Designing a nanobody against a stress-response A/B barrel protein

Our target is a stress-response A/B barrel domain-containing protein from Micrococcales, possibly just one domain of it: MAVFRFVPEFTSEQREHWMRLLRRLPEQIPELRGLSVGTDVLGGPASHEMAIVADFDDLEGLDAYNRHPAHQEVLRISGPVKASLATVDFEIPGES

Our starting binder is a nanobody: EVQLVESGGGLVQAGGSLRLSCVASGITYELEYQAWYRQPPGNERDWVATISEYFINYADSVKGRFTVSRDNAKNTLYLQMNSLEPEDTATYYCWDFDYDIWGQGTLVTVSS

Here is the predicted structure of the unmutated complex.
Amino acid sequence: MAVFRFVPEFTSEQREHWMRLLRRLPEQIPELRGLSVGTDVLGGPASHEMAIVADFDDLEGLDAYNRHPAHQEVLRISGPVKASLATVDFEIPGES
Amino acid sequence: EVQLVESGGGLVQAGGSLRLSCVASGITYELEYQAWYRQPPGNERDWVATISEYFINYADSVKGRFTVSRDNAKNTLYLQMNSLEPEDTATYYCWDFDYDIWGQGTLVTVSS
Repeated sequence: MAVFRFVPEFTSEQREHWMRLLRRLPEQIPELRGLSVGTDVLGGPASHEMAIVADFDDLEGLDAYNRHPAHQEVLRISGPVKASLATVDFEIPGES
Repeated sequence: EVQLVESGGGLVQAGGSLRLSCVASGITYELEYQAWYRQPPGNERDWVATISEYFINYADSVKGRFTVSRDNAKNTLYLQMNSLEPEDTATYYCWDFDYDIWGQGTLVTVSS
């Protein structure tokens, strides 16, 4: 799970393009079992701007996703324009 | 069948220039997101440059010397490499995001 804030220089058009690339990842990365990408709807003082939730069968699948060229290209776009990133990686009991 | 074919590699002296081409064939839709990578002899494949409608990005080691561009009418991706250094010696590969495919590579050798 990841949550993002972006610098002002990241335009709405660039962000929408980046989100479309993200949503294509499950088609390219077999280990990525599920992907949810969403923009924050509340806009509170503690809110980030968007979140990604990615599902895997195990840590080997997560590692394969992290090394995949398509995922690395997505990171190359977001890396220079992120103002804040927070992550949590957790297991779901009975599914791993 | 979708294929990417690189060309334009060769031997060049330091300070020289080369232009690489990558021609895509067998595609069913317009290519949106493409990249150049390179693999120096005996090393891992490294990212070089990325181009899409909204983004153009370069690795720090090539910024200001290399220019990526494309001609969508010809389905061709280009890499203009100027001020070449011996450290630029590598096999250069093009890659397409949506098809997740690589070309066969083209060798660039930069002599001192």

Nothing here has been tested at the bench; all structures and effects on binding are model predictions. Numbering runs sequentially along each chain, with no antibody scheme.

The site is mostly helical. One stretch of the target presents E13, Q14, H17, R20, L21, R24, L25 and Q28; another presents P69, A70, E73, R76 and I77, beside the loop residue H68. So we have hydrophobic patches among charged and polar groups. Each candidate makes replacements in the binder and is compared with the parent, the best design so far.

1. We begin with T50S+Y54D+F97M, and predicted affinity is flat. In CDR2, S50 keeps the hydrogen bond to target E73, while D54 leaves target E13 and hydrogen-bonds to target H17. In CDR3, M97 retains target L21 and A70 but covers less than the ring does. Gains and losses may cancel, and we keep the parent.

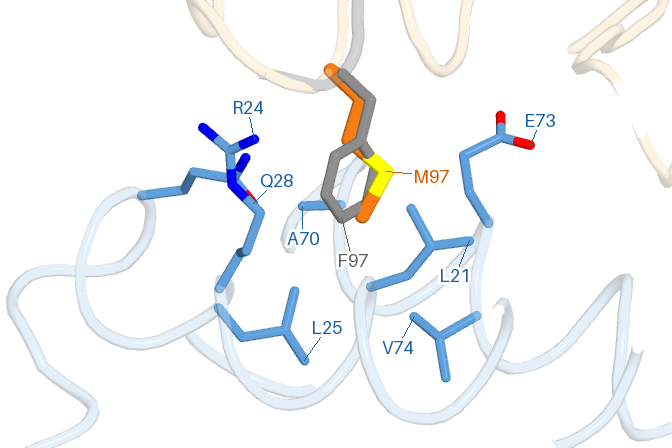
F97M near target L21, L25 and A70, with the old side chain gray, the new one orange and target residues blue. Only one of the repeated predictions is pictured each time, with dashes for its possible hydrogen bonds; only those that persist from model to model count as bonds in the text.

2. F97I is predicted to destabilize the complex. The parent's F97 lies against target L21, R24, L25, Q28, A70 and V74. The candidate cannot be placed reliably, so we can only infer that a shorter, branched side chain fits this patch poorly.

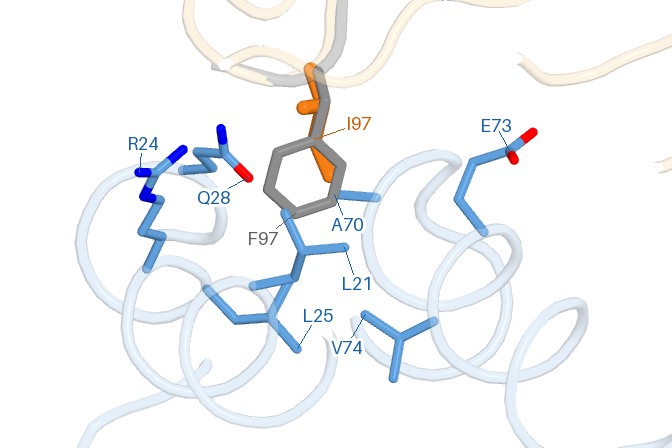
F97I laid onto the parent's pose, near target L21, L25 and A70.

3. Placed in the parent, Y54V+N57I+F97R seems unfavorable to predicted binding. Again we have no trustworthy pose. Arginine would bring charge to a hydrophobic patch beside target R24, but the CDR2 replacements could also be responsible.

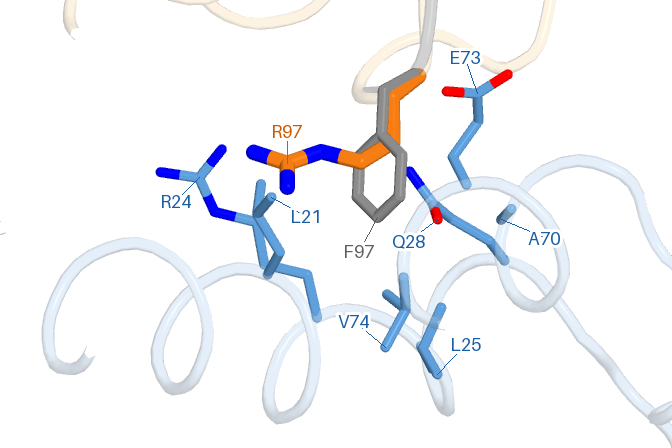
F97R laid onto the parent's pose, near target L21, R24 and L25.

4. On D98Y, in CDR3, the computed verdict is neutral. Tyrosine gives up the salt bridge to target R24 and the backbone hydrogen bond to target Q28, but rests against R24 and makes a backbone hydrogen bond there. That apparently compensates, and the parent stays.

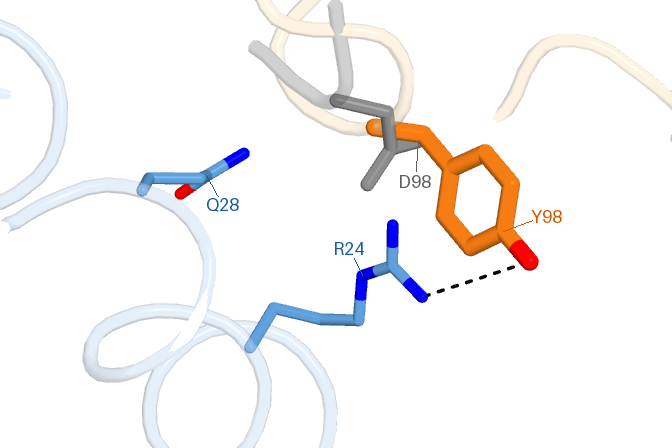
D98Y beside target R24 and Q28.

5. Our calculations indicate that S52T disfavors complex formation. The parent's S52, in CDR2, touches and hydrogen-bonds to target H17. Threonine keeps the hydroxyl, so its added methyl may crowd this spot, though we lack a dependable pose to check.

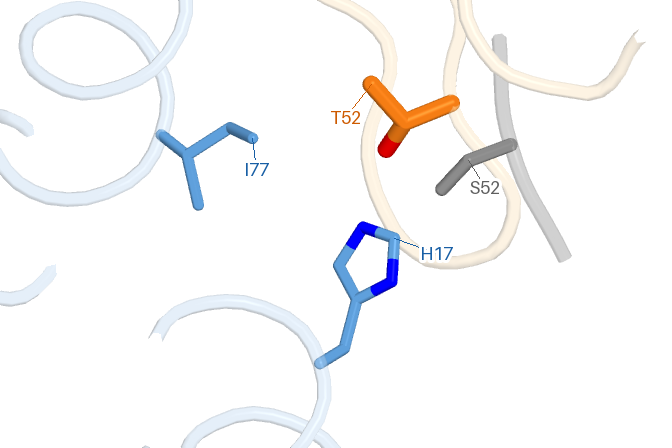
S52T with target H17 and I77.

6. With Y54F, predicted affinity holds level. Either ring lies against target E13 and H17, suggesting that the hydroxyl contributes little. We leave the parent alone.

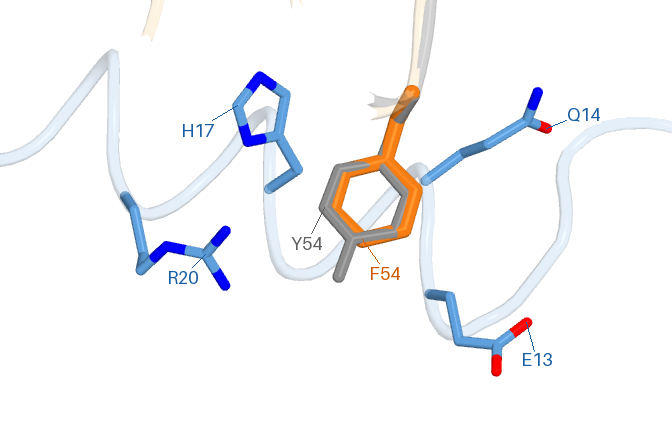
Y54F near target E13 and H17.

7. T50S is predicted to stabilize the complex. Serine preserves the hydrogen bond to target E73, and the binder's framework W47 now forms one too. Removing a methyl may let these groups settle around the carboxylate. This becomes the parent.

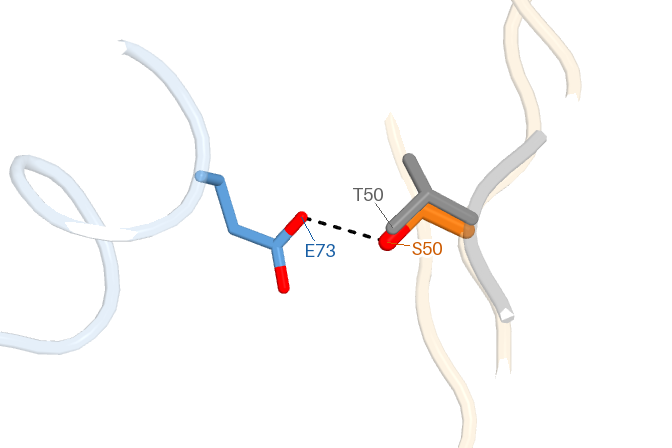
T50S beside target E73.

8. In this new parent, F55Y+F97Y+D100A appears unfavorable to modelled binding. The added hydroxyls reach the target backbone, Y55 at Q14 and Y97 at L21. However, A100 loses the hydrogen bond to target H68, and binder W47 loses its bond to target E73. The new bonds may not repay those losses or the cost of burying hydroxyls.

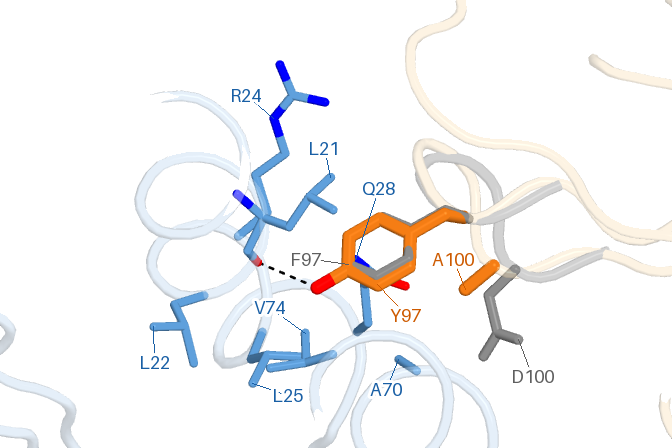
F97Y and D100A, with target L21, L25 and Q28.

9. For S50T+S52T+F97Y, the computed verdict is a large loss, and no reliable pose emerges. This undoes the helpful serine at 50 and repeats a threonine that was unfavorable alone, so we cannot assign F97Y its share.

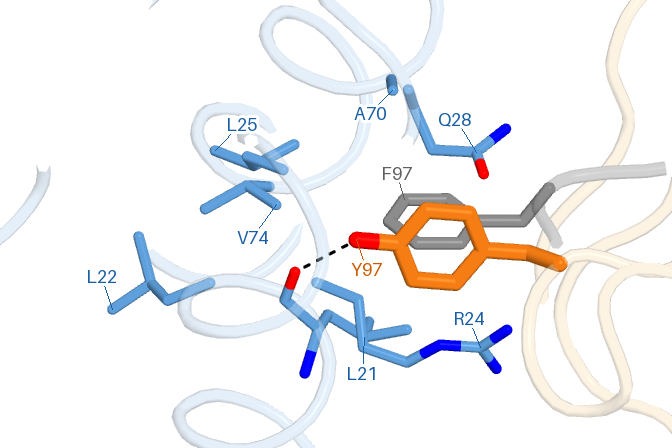
F97Y among target L21, L25 and V74.

10. The calculations have E32P+F97L+D100T disfavoring the complex. In CDR1, proline gives up the contacts of E32 with target H17, R20 and R24. L97 no longer reaches target L25 or V74 and loses the backbone hydrogen bond to target Q28, while T100 lets go of target H68. Any of these could matter.

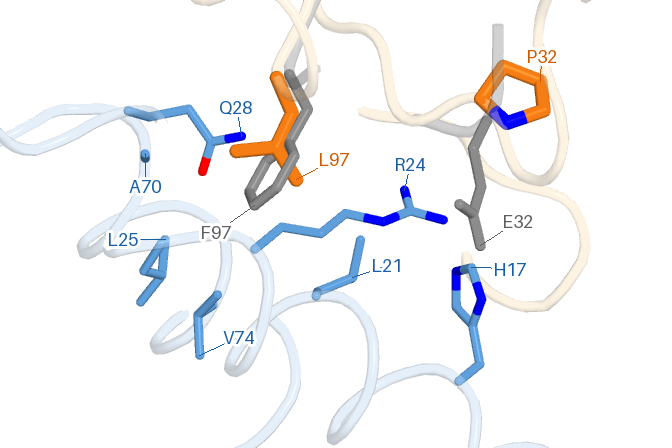
F97L and E32P, with target H17, L21 and R24.

11. We see Y54F again, now with S50 present, and predicted affinity is unchanged. The ring still meets target E13 and H17, so the hydroxyl looks dispensable here too. The parent stands.

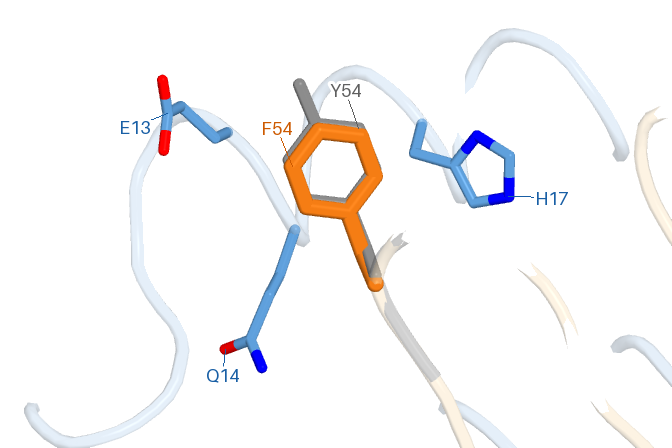
Y54F with target E13, Q14 and H17.

12. Y33V+Y54F+N57H makes the modelled complex more stable. In CDR1, V33 stays against target L21 and E73 but gives up target I77 and the hydrogen bond to E73; binder Y37 and W47 lose their E73 bonds too. Where N57 only grazes the target, H57 rests on R76 and I77 and hydrogen-bonds to the R76 backbone. Since Y54F alone is neutral, the gain probably involves V33, H57 or both. We carry all three forward.

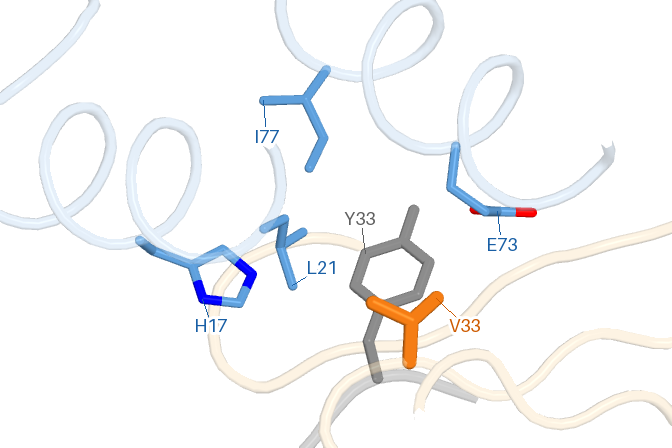
Y33V near target L21, E73 and I77.

13. Introduced into that parent, F54Y+F55I+D98L looks unfavorable for predicted binding. Y54 keeps the same neighbors, but I55 holds only target I77, losing Q14 and H17. L98 cannot form the salt bridge to target R24. Earlier parents tolerate tyrosine at 54 and 98, which makes the missing ring at 55 a plausible but unisolated cause.

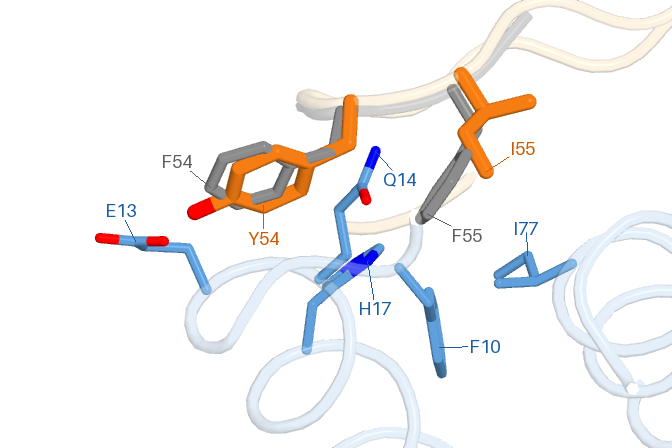
F54Y and F55I, with target Q14, H17 and I77.

14. The computed verdict on E32G is neutral. Glycine loses the salt bridge to target R20 and the contact with target L21. Binder D98 picks up R20, however, and F97 gains contact with target R24 and E73, which may compensate. We keep E32 in the parent.

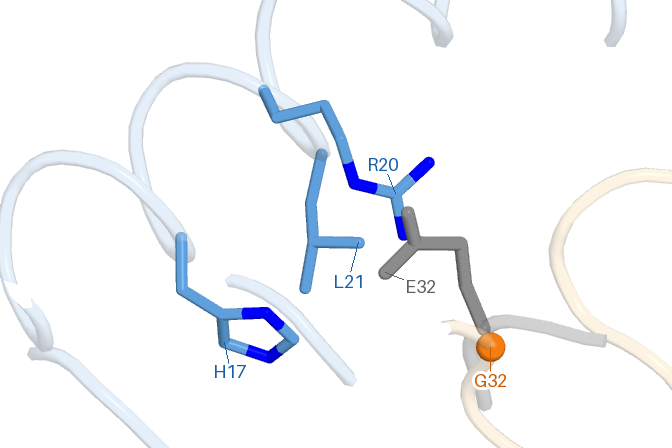
E32G near target H17, R20 and L21.

15. We calculate that F54Y+F55R+D100N disfavors complex formation. N100 retains the hydrogen bond to target H68 and adds one to the target Q28 backbone. R55, though, only brushes target Q14, I77 and V81. A flexible, charged side chain is probably a poor substitute for the ring, although it is not tested alone.

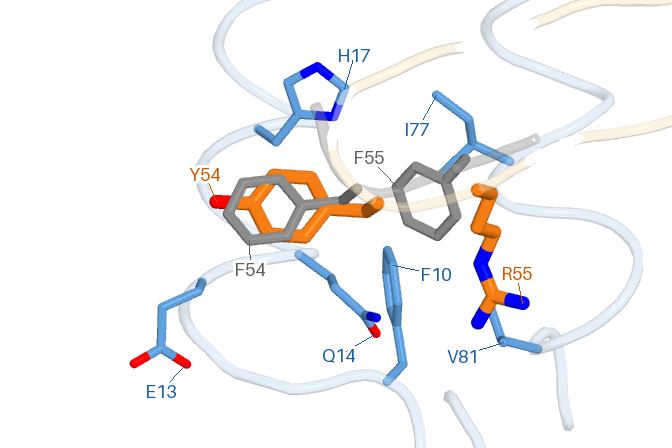
F55R and F54Y, with target Q14, H17 and I77.

16. Y29W leaves predicted affinity about where it was. Neither ring at this CDR1 position makes lasting contact with the target, so the extra bulk seems to have nothing to engage. The parent is retained.

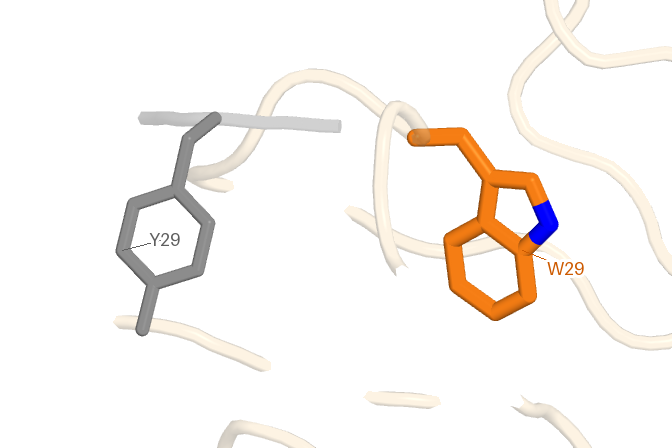
Y29W, with the old binder laid onto the new pose and no target residue close enough to draw.

17. F54Y+F55M+F97V is expected to destabilize the complex. The pose shifts: V97 leaves target L21, L25 and A70 for E73, and M55 leaves target Q14 and H17. Binder E32 and V33 also lose target L21. Removing both rings may cost the binder its seating on the helices.

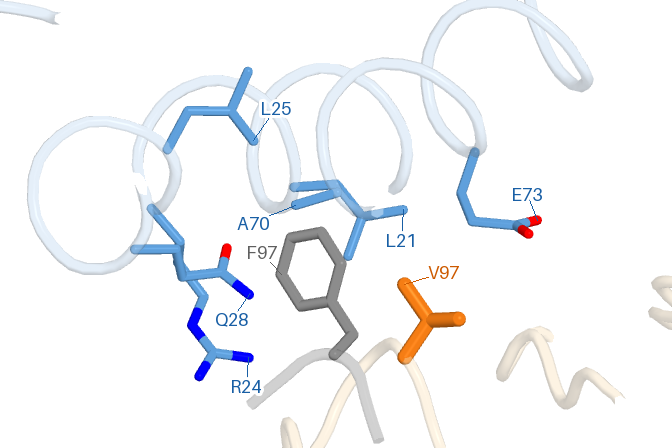
F97V with target L21, L25, A70 and E73.

18. In the parent, S52N seems inconsequential for predicted binding, and we do not adopt it. Asparagine touches target H17 without serine's hydrogen bond. So that bond looks dispensable, and threonine's earlier trouble may reflect branching next to the backbone more than size.

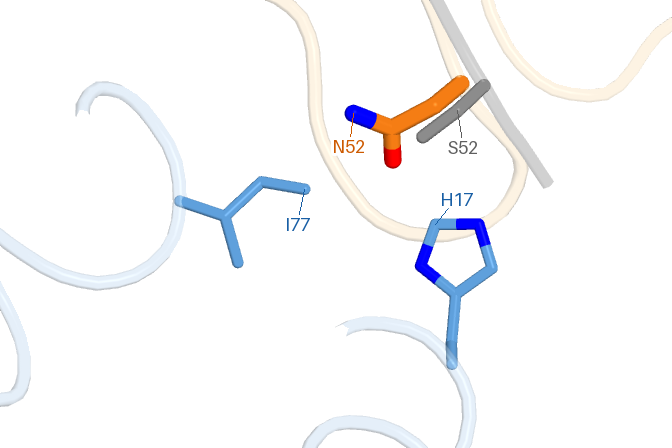
S52N with target H17 and I77.

19. For E32D, the computed verdict is a gain. The shorter acid keeps the salt bridge to target R20 and trades contact with target L21 for contact and a hydrogen bond with target H17. Elsewhere, binder Y37 gains a hydrogen bond to target R76, while S52 loses its bond to target H17. Because glycine is neutral here, the benefit probably comes from aspartate's particular reach more than charge alone. We adopt it.

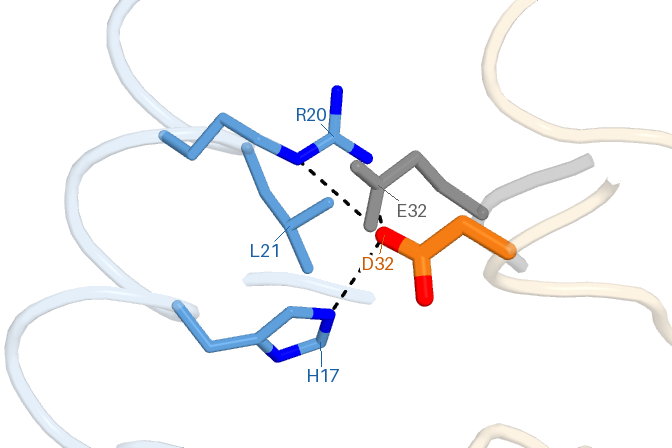
E32D with target H17, R20 and L21.

That gives us the best design overall, E32D+Y33V+T50S+Y54F+N57H. It is predicted to bind far better than the start, with moderate confidence in the modelled interface: EVQLVESGGGLVQAGGSLRLSCVASGITYELDVQAWYRQPPGNERDWVASISEFFIHYADSVKGRFTVSRDNAKNTLYLQMNSLEPEDTATYYCWDFDYDIWGQGTLVTVSS

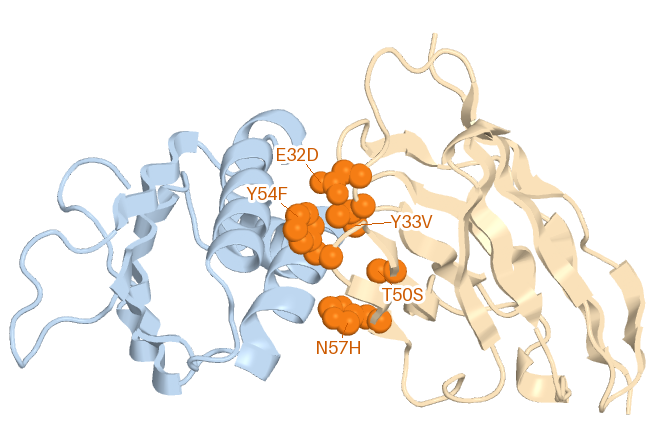
The whole final complex, with the target pale blue, the binder pale orange and side chains that differ from the start as orange spheres.

So what does this target want? The predictions favor phenylalanine at binder position 97, over target L21, L25 and A70, and at 55, against target I77. No candidate replacing either improves, although only F97I is tested alone. Binder W95 and W102 cover target P69, and W47 meets target R76; these are never varied.

Around that core, the predictions favor short polar side chains: serine at 50 for target E73, and aspartate at 32 for target H17 and R20. D98 pairs with target R20 and R24, though tyrosine is tolerated in the starting design. Valine at 33 and histidine at 57, the latter against target R76 and I77, are favored as part of one combination. Either phenylalanine or tyrosine serves at 54, and enlarging 29 offers nothing.

The predictions argue against threonine at 50 or 52 and isoleucine at 97. More tentatively, they discourage smaller or charged substitutes for the rings at 55 and 97. And an added hydrogen bond is not enough by itself: several candidates gain one and are still predicted to bind less well.